# Replacements in an antibody Fv against a bacterial ferredoxin

The target, bacterial ferredoxin: MAKYKVELIKEDCTACETCTEDCPDHFEMGDDGLSHIKDSTNSGGNDVLEVDDIGCIQDAAENCPVNCIHLYEGDVEPQII

The starting Fv, numbered sequentially along each chain: VH: QVQLQQSRAELARPGASVKMSCKASGYILTGYAIQWVKQRPGQALEWIGYIRIGDGSTKNNQKFKDKATLTADKSSSTAYMQLSSLTSDDSAVYYCARKRQTHAYWGQGTTLTVSS VL: DIVLTQSPAILSVTPGDSVSLSCRASQSSLLQYHWYQQRSHESPRLLITYLSQLASGIPSRFSGNGSGTDFTLNINSVETEDFGMYFCQQRLDGIYTFGGGTKLEIK

All structures and binding changes here come from computational modelling of the interface, not from measurement.

## VL Tyr50→Val and VL Tyr96→Arg

VL Tyr50, in CDR-L2, hydrogen-bonds to the backbone of target Asn63 and lies against Cys64 and Pro65, while VL Tyr96, in CDR-L3, only grazes Asn63. Replacing them with Val and Arg brings a large predicted loss. The mutant cannot be placed reliably on the target. Valine may be too short to cover the proline, but the arginine could equally be responsible.

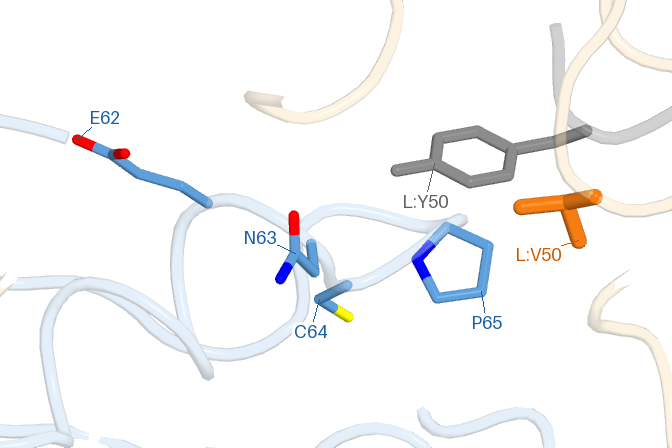
VL Tyr50→Val near target Asn63, Cys64 and Pro65, with the old side chain gray, the new one orange and the target's residues blue. Each close-up shows one of several predicted models, with close polar atoms joined by dashes; the discussion ignores those that don't recur across predictions.

## VL Gln32→Met

The amide of VL Gln32, in CDR-L1, hydrogen-bonds to target Thr18. With methionine there, predicted affinity falls sharply and no dependable binding mode emerges. Methionine has similar reach but is a poor hydrogen-bond partner, so the polar contact may matter in this background. The starting Fv remains the parent sequence.

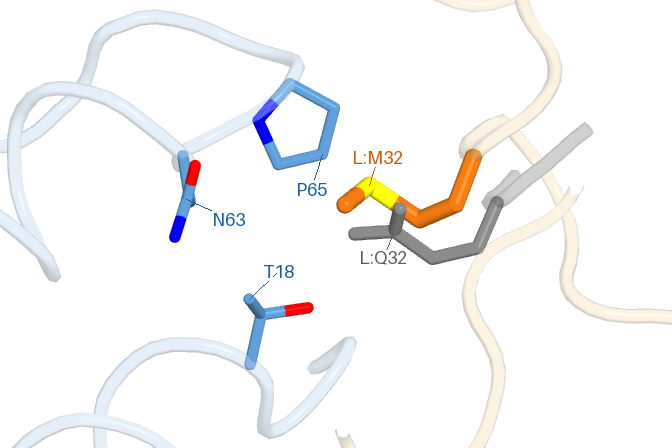
VL Gln32→Met beside target Thr18, Asn63 and Pro65.

## VH Tyr32→Phe and VL Asp93→Gly

VH Tyr32, in CDR-H1, brushes target Gln58 and Glu62, and VL Asp93, in CDR-L3, sits close to the like charge of target Glu21. The mutant carrying Phe and Gly outperforms in silico and becomes the parent sequence. Phe32 keeps the same light contacts, and Gly93 scarcely meets Glu21. Relief of repulsion between carboxylates is a plausible explanation, although neither replacement is tested alone.

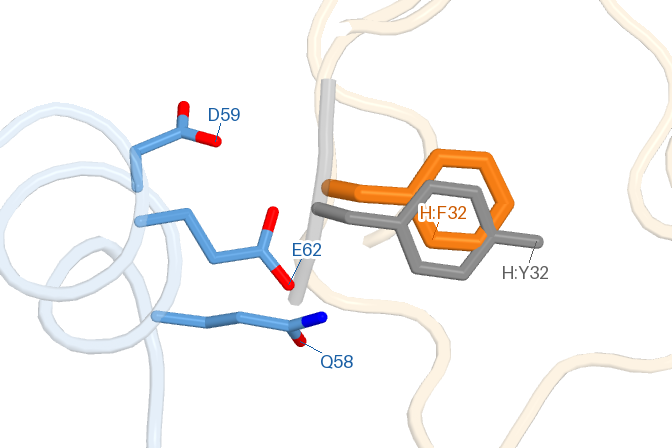
VH Tyr32→Phe near target Gln58, Asp59 and Glu62.

## VH Ala33→His

VH Ala33, in CDR-H1, makes only glancing contact with target Asp59. Histidine here is predicted to be neutral and is not kept. It rests against Asp59 and hydrogen-bonds to it through both backbone and side chain, but VH Arg52 loses its own packing on that aspartate. The histidine seems to trade one contact for another.

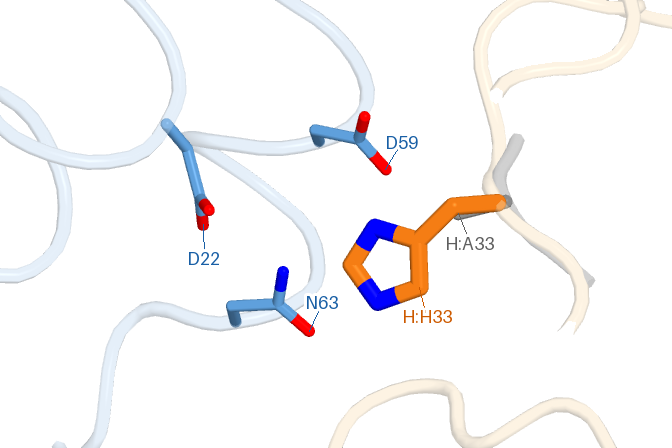
VH Ala33→His with target Asp22, Asp59 and Asn63.

## VL Tyr50→Phe

This replacement removes the hydroxyl from VL Tyr50, which bonds to the backbone of target Asn63 while its ring covers Cys64 and Pro65. The mutant comes out ahead in the prediction and is carried forward. Phe50 lies against all three residues, and VL Gln32 now hydrogen-bonds to the Asn63 backbone. The ring probably supplies what this patch needs, since aromatic faces sit well on proline, and the glutamine takes over the polar role.

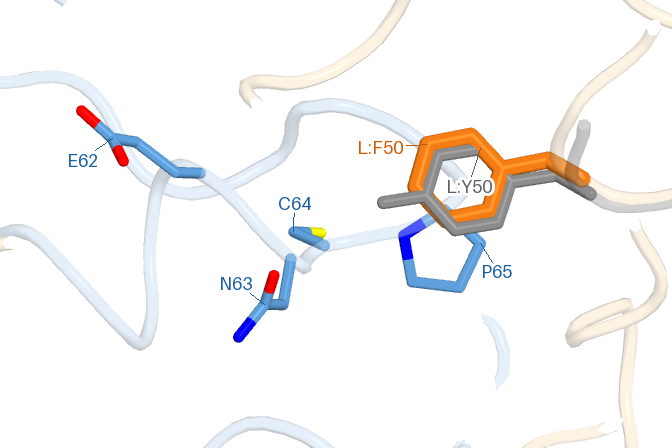
VL Tyr50→Phe against target Asn63, Cys64 and Pro65.

## VH Gln101→Arg and VL Gln32→Met

VH Gln101, in CDR-H3, makes a backbone-to-backbone hydrogen bond with target Glu62 and leans on Glu62 and Asn67. VL Gln32 bonds to target Thr18 and the Asn63 backbone. With Arg and Met in their places, predicted affinity is essentially unchanged, and the parent sequence stands.

Arg101 preserves the old contacts and adds a hydrogen bond to the backbone of target Cys64. Met32 exchanges its hydrogen bonds for packing on Thr18 and Pro65. The arginine may offset a cost from methionine, or the replacements adopted since the earlier Met32 mutant may make it easier to tolerate.

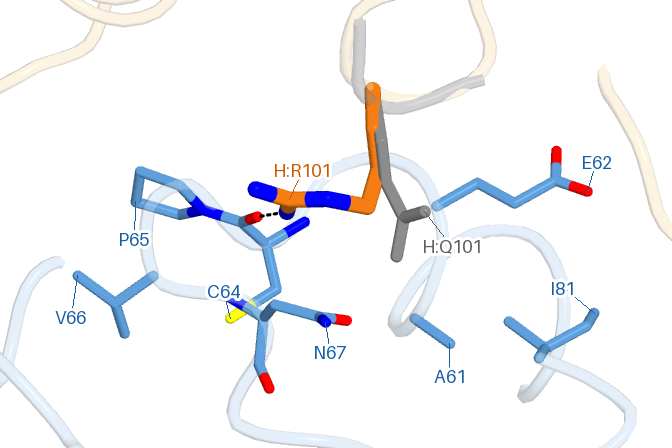
VH Gln101→Arg near target Glu62, Cys64 and Asn67.

## VL Gly94→Lys

The backbone of VL Gly94, in CDR-L3, hydrogen-bonds to target Glu21. Lysine yields neither a predicted gain nor a loss, so glycine stays. Lys94 lies along Glu21 and bonds to its backbone without forming a salt bridge, which may be why the added positive charge achieves little.

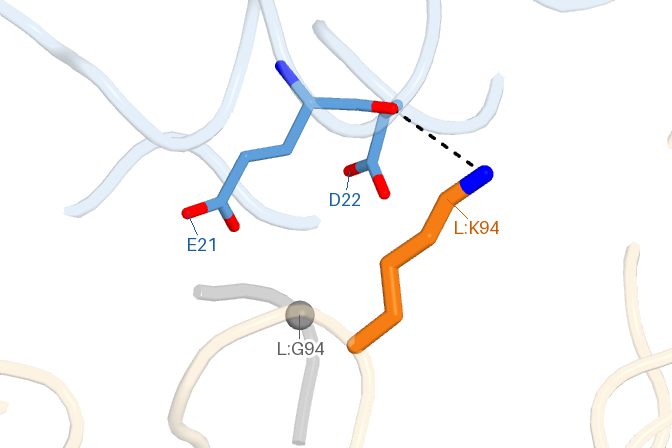
VL Gly94→Lys beside target Glu21 and Asp22.

## VL Gln32→Asn

VL Gln32 links target Thr18 and the Asn63 backbone, and asparagine offers the same amide on a side chain one methylene shorter. The mutant underperforms in silico and is set aside. Asn32 still bonds to Thr18 but no longer to Asn63, suggesting that it takes glutamine's length to reach both.

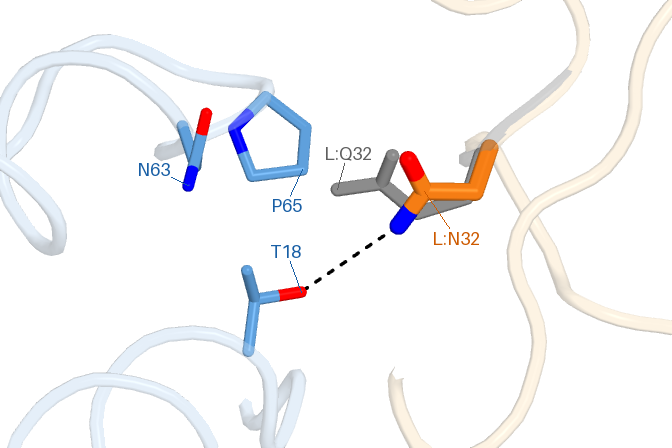
VL Gln32→Asn with target Thr18, Asn63 and Pro65.

## VL Leu31→Tyr and VL Phe50→Tyr

VL Leu31, in CDR-L1, rests on target Pro65, and VL Phe50 covers Asn63, Cys64 and Pro65. Tyrosine at both positions is predicted to be strongly deleterious, and neither is retained. Tyr31 touches target Thr14 as well as Pro65, while Tyr50 regains its bond to the Asn63 backbone but packs only against Pro65. The return to Tyr50 undoes an earlier predicted gain and probably explains part of the loss. Two bulky rings may also compete for the proline.

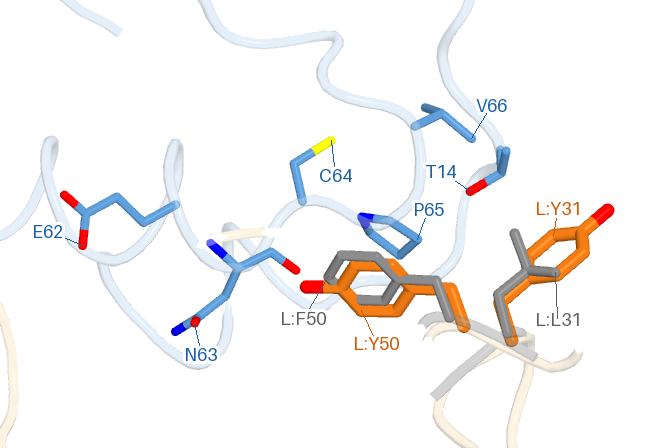
VL Leu31→Tyr and VL Phe50→Tyr around target Thr14, Asn63, Cys64 and Pro65.

## VL Arg91→Tyr

VL Arg91, in CDR-L3, forms salt bridges with target Glu21 and Asp22. On replacement with tyrosine, predicted affinity drops steeply, so arginine is kept. Tyr91 packs against Asp22 and hydrogen-bonds to it, but cannot balance the charge of the acidic pair.

The heavy chain's contacts shift too. VH Tyr50 picks up target Asp59 and VH Arg52 meets Gly55, but Arg52 loses its bond to the Asp22 backbone and VH Gln101 its packing on Glu62. The salt bridges thus appear to help position the whole Fv.

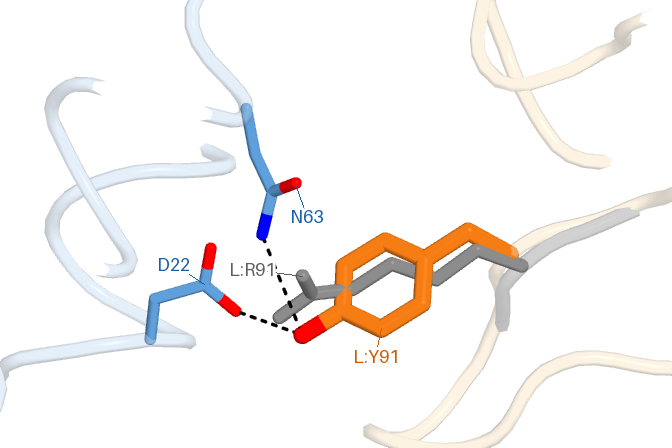
VL Arg91→Tyr near target Asp22 and Asn63, with the old binder superposed on the new pose.

## VL Leu30→Tyr

VL Leu30, in CDR-L1, lies against target Thr14 and Cys16. The tyrosine mutant comes out level in the prediction and is not adopted. Tyr30 packs on Thr14 and hydrogen-bonds to it but gives up Cys16, apparently an even exchange.

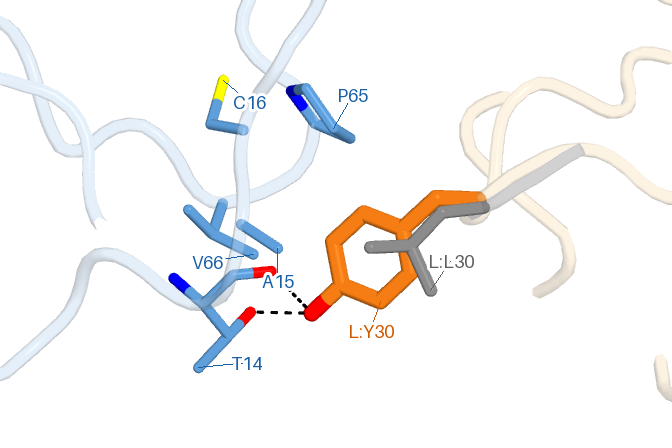
VL Leu30→Tyr beside target Thr14, Ala15 and Cys16.

## VL Gln53→Arg

VL Gln53, in CDR-L2, hydrogen-bonds to the backbone of target Pro65. Arginine is predicted to be neutral, leaving the parent sequence as it is. It makes the same bond and finds no acidic partner, so either long donor seems adequate for this carbonyl.

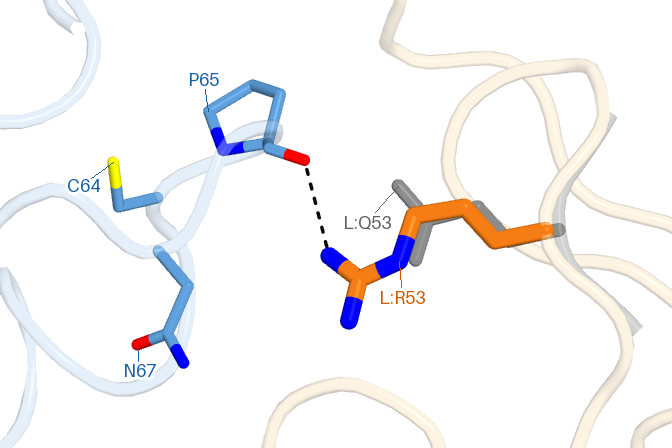
VL Gln53→Arg near target Cys64, Pro65 and Asn67.

## VL Arg91→Asn

Here a short, neutral amide replaces the VL arginine that pairs with target Glu21 and Asp22. The mutant falls far behind in the prediction and is dropped. Asn91 hardly reaches Asp22 or Asn63. VH Arg52 again gains contact with target Gly55 and loses the Asp22 backbone, and VL Gly94 lets go of Glu21. Taken with the tyrosine result, this suggests that the site needs reach and positive charge, with polarity alone insufficient.

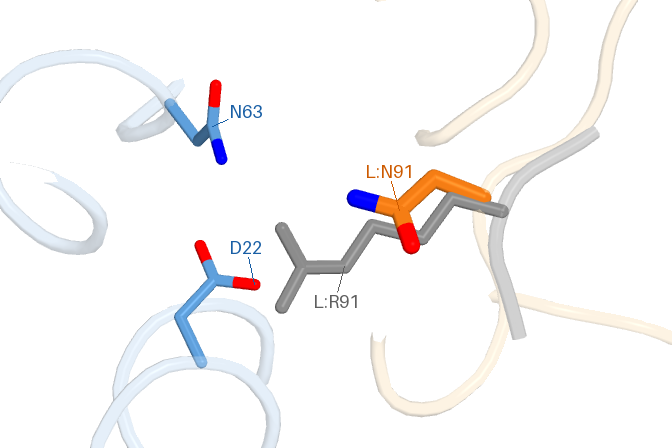
VL Arg91→Asn near target Asp22 and Asn63, with the old binder overlaid on the new pose.

## VL Phe50→Val and VL Arg91→Leu

VL Phe50 covers target Asn63 to Pro65, and VL Arg91 engages Glu21 and Asp22. Putting Val and Leu in their places gives a large predicted loss, with no trustworthy placement of the Fv, and the parent sequence is retained. Losing the arginine could suffice, judging by its other replacements. Valine at VL 50 has appeared only in double mutants, so its own cost is unresolved.

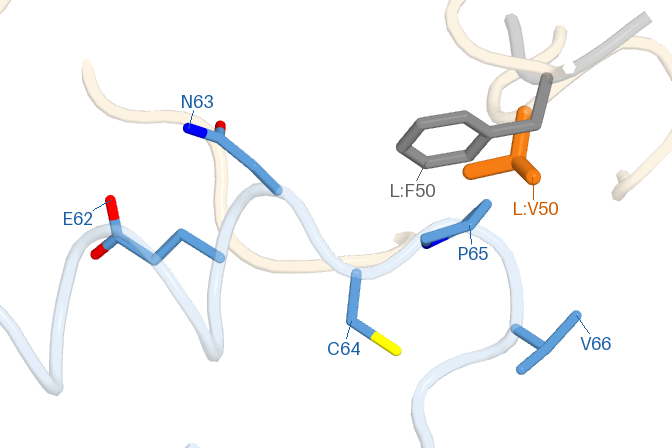
VL Phe50→Val near target Asn63, Cys64 and Pro65.

## VH Gly54→Asn and VH Gln101→Arg

VH Gly54, in CDR-H2, has no persistent contact with the target, while VH Gln101 bonds to the Glu62 backbone and leans on Glu62 and Asn67. Asn and Arg together are predicted to be beneficial, and both are kept. Asn54 hydrogen-bonds to the backbone of target Gly55, and Arg101 again adds the bond to the Cys64 backbone. VH Gly31 also recovers a backbone-to-backbone bond with target Asp59 that the starting Fv had. These bonds plausibly underlie the gain, but it cannot be assigned to either replacement.

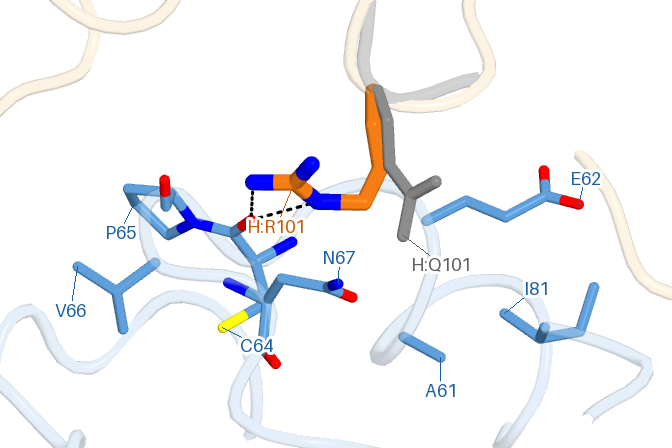
VH Gln101→Arg alongside target Glu62, Cys64 and Asn67.

## The resulting Fv and what the target wants

The best design overall carries VH Tyr32→Phe, Gly54→Asn and Gln101→Arg, with VL Tyr50→Phe and Asp93→Gly. It comes out far ahead of the starting Fv in the prediction, although its modelled interface is only moderately certain.

Its sequence: VH: QVQLQQSRAELARPGASVKMSCKASGYILTGFAIQWVKQRPGQALEWIGYIRINDGSTKNNQKFKDKATLTADKSSSTAYMQLSSLTSDDSAVYYCARKRRTHAYWGQGTTLTVSS VL: DIVLTQSPAILSVTPGDSVSLSCRASQSSLLQYHWYQQRSHESPRLLITFLSQLASGIPSRFSGNGSGTDFTLNINSVETEDFGMYFCQQRLGGIYTFGGGTKLEIK

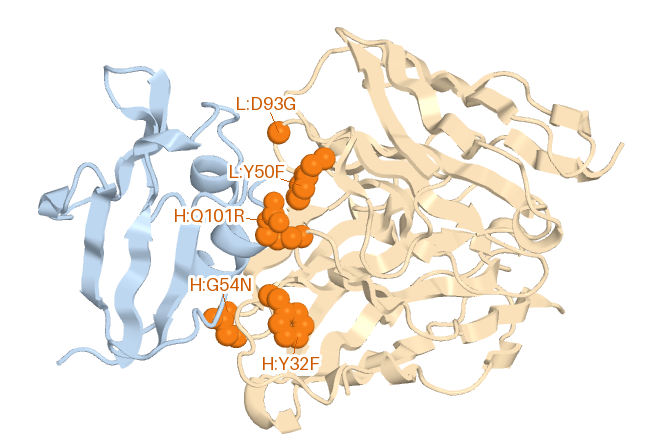
The whole final complex, with ferredoxin pale blue, the Fv pale orange and the side chains that differ from the start as orange spheres.

The predictions favor arginine paired with the target's acidic helical residues. The clearest case is VL Arg91 at Glu21 and Asp22. VH Arg52 and VH Arg98 form salt bridges with target Asp59 and Glu62, though neither was varied. Extra positive charge that finds no salt bridge, as at VL 53 or VL 94, brings no predicted gain.

Over target Asn63 to Pro65, the predictions favor phenylalanine at VL 50, with VL Leu31 beside it on the proline and VL Gln32 spanning Thr18 and the Asn63 backbone. Hydrogen-bond donors to the target's loop backbone, VH Asn54 at Gly55 and VH Arg101 at Cys64, are favored as a pair.

They argue against an uncharged residue at VL 91, a shorter amide at VL 32 and tyrosines at both VL 31 and VL 50. With less certainty, they also discourage methionine at VL 32, valine at VL 50 and an acidic side chain next to target Glu21.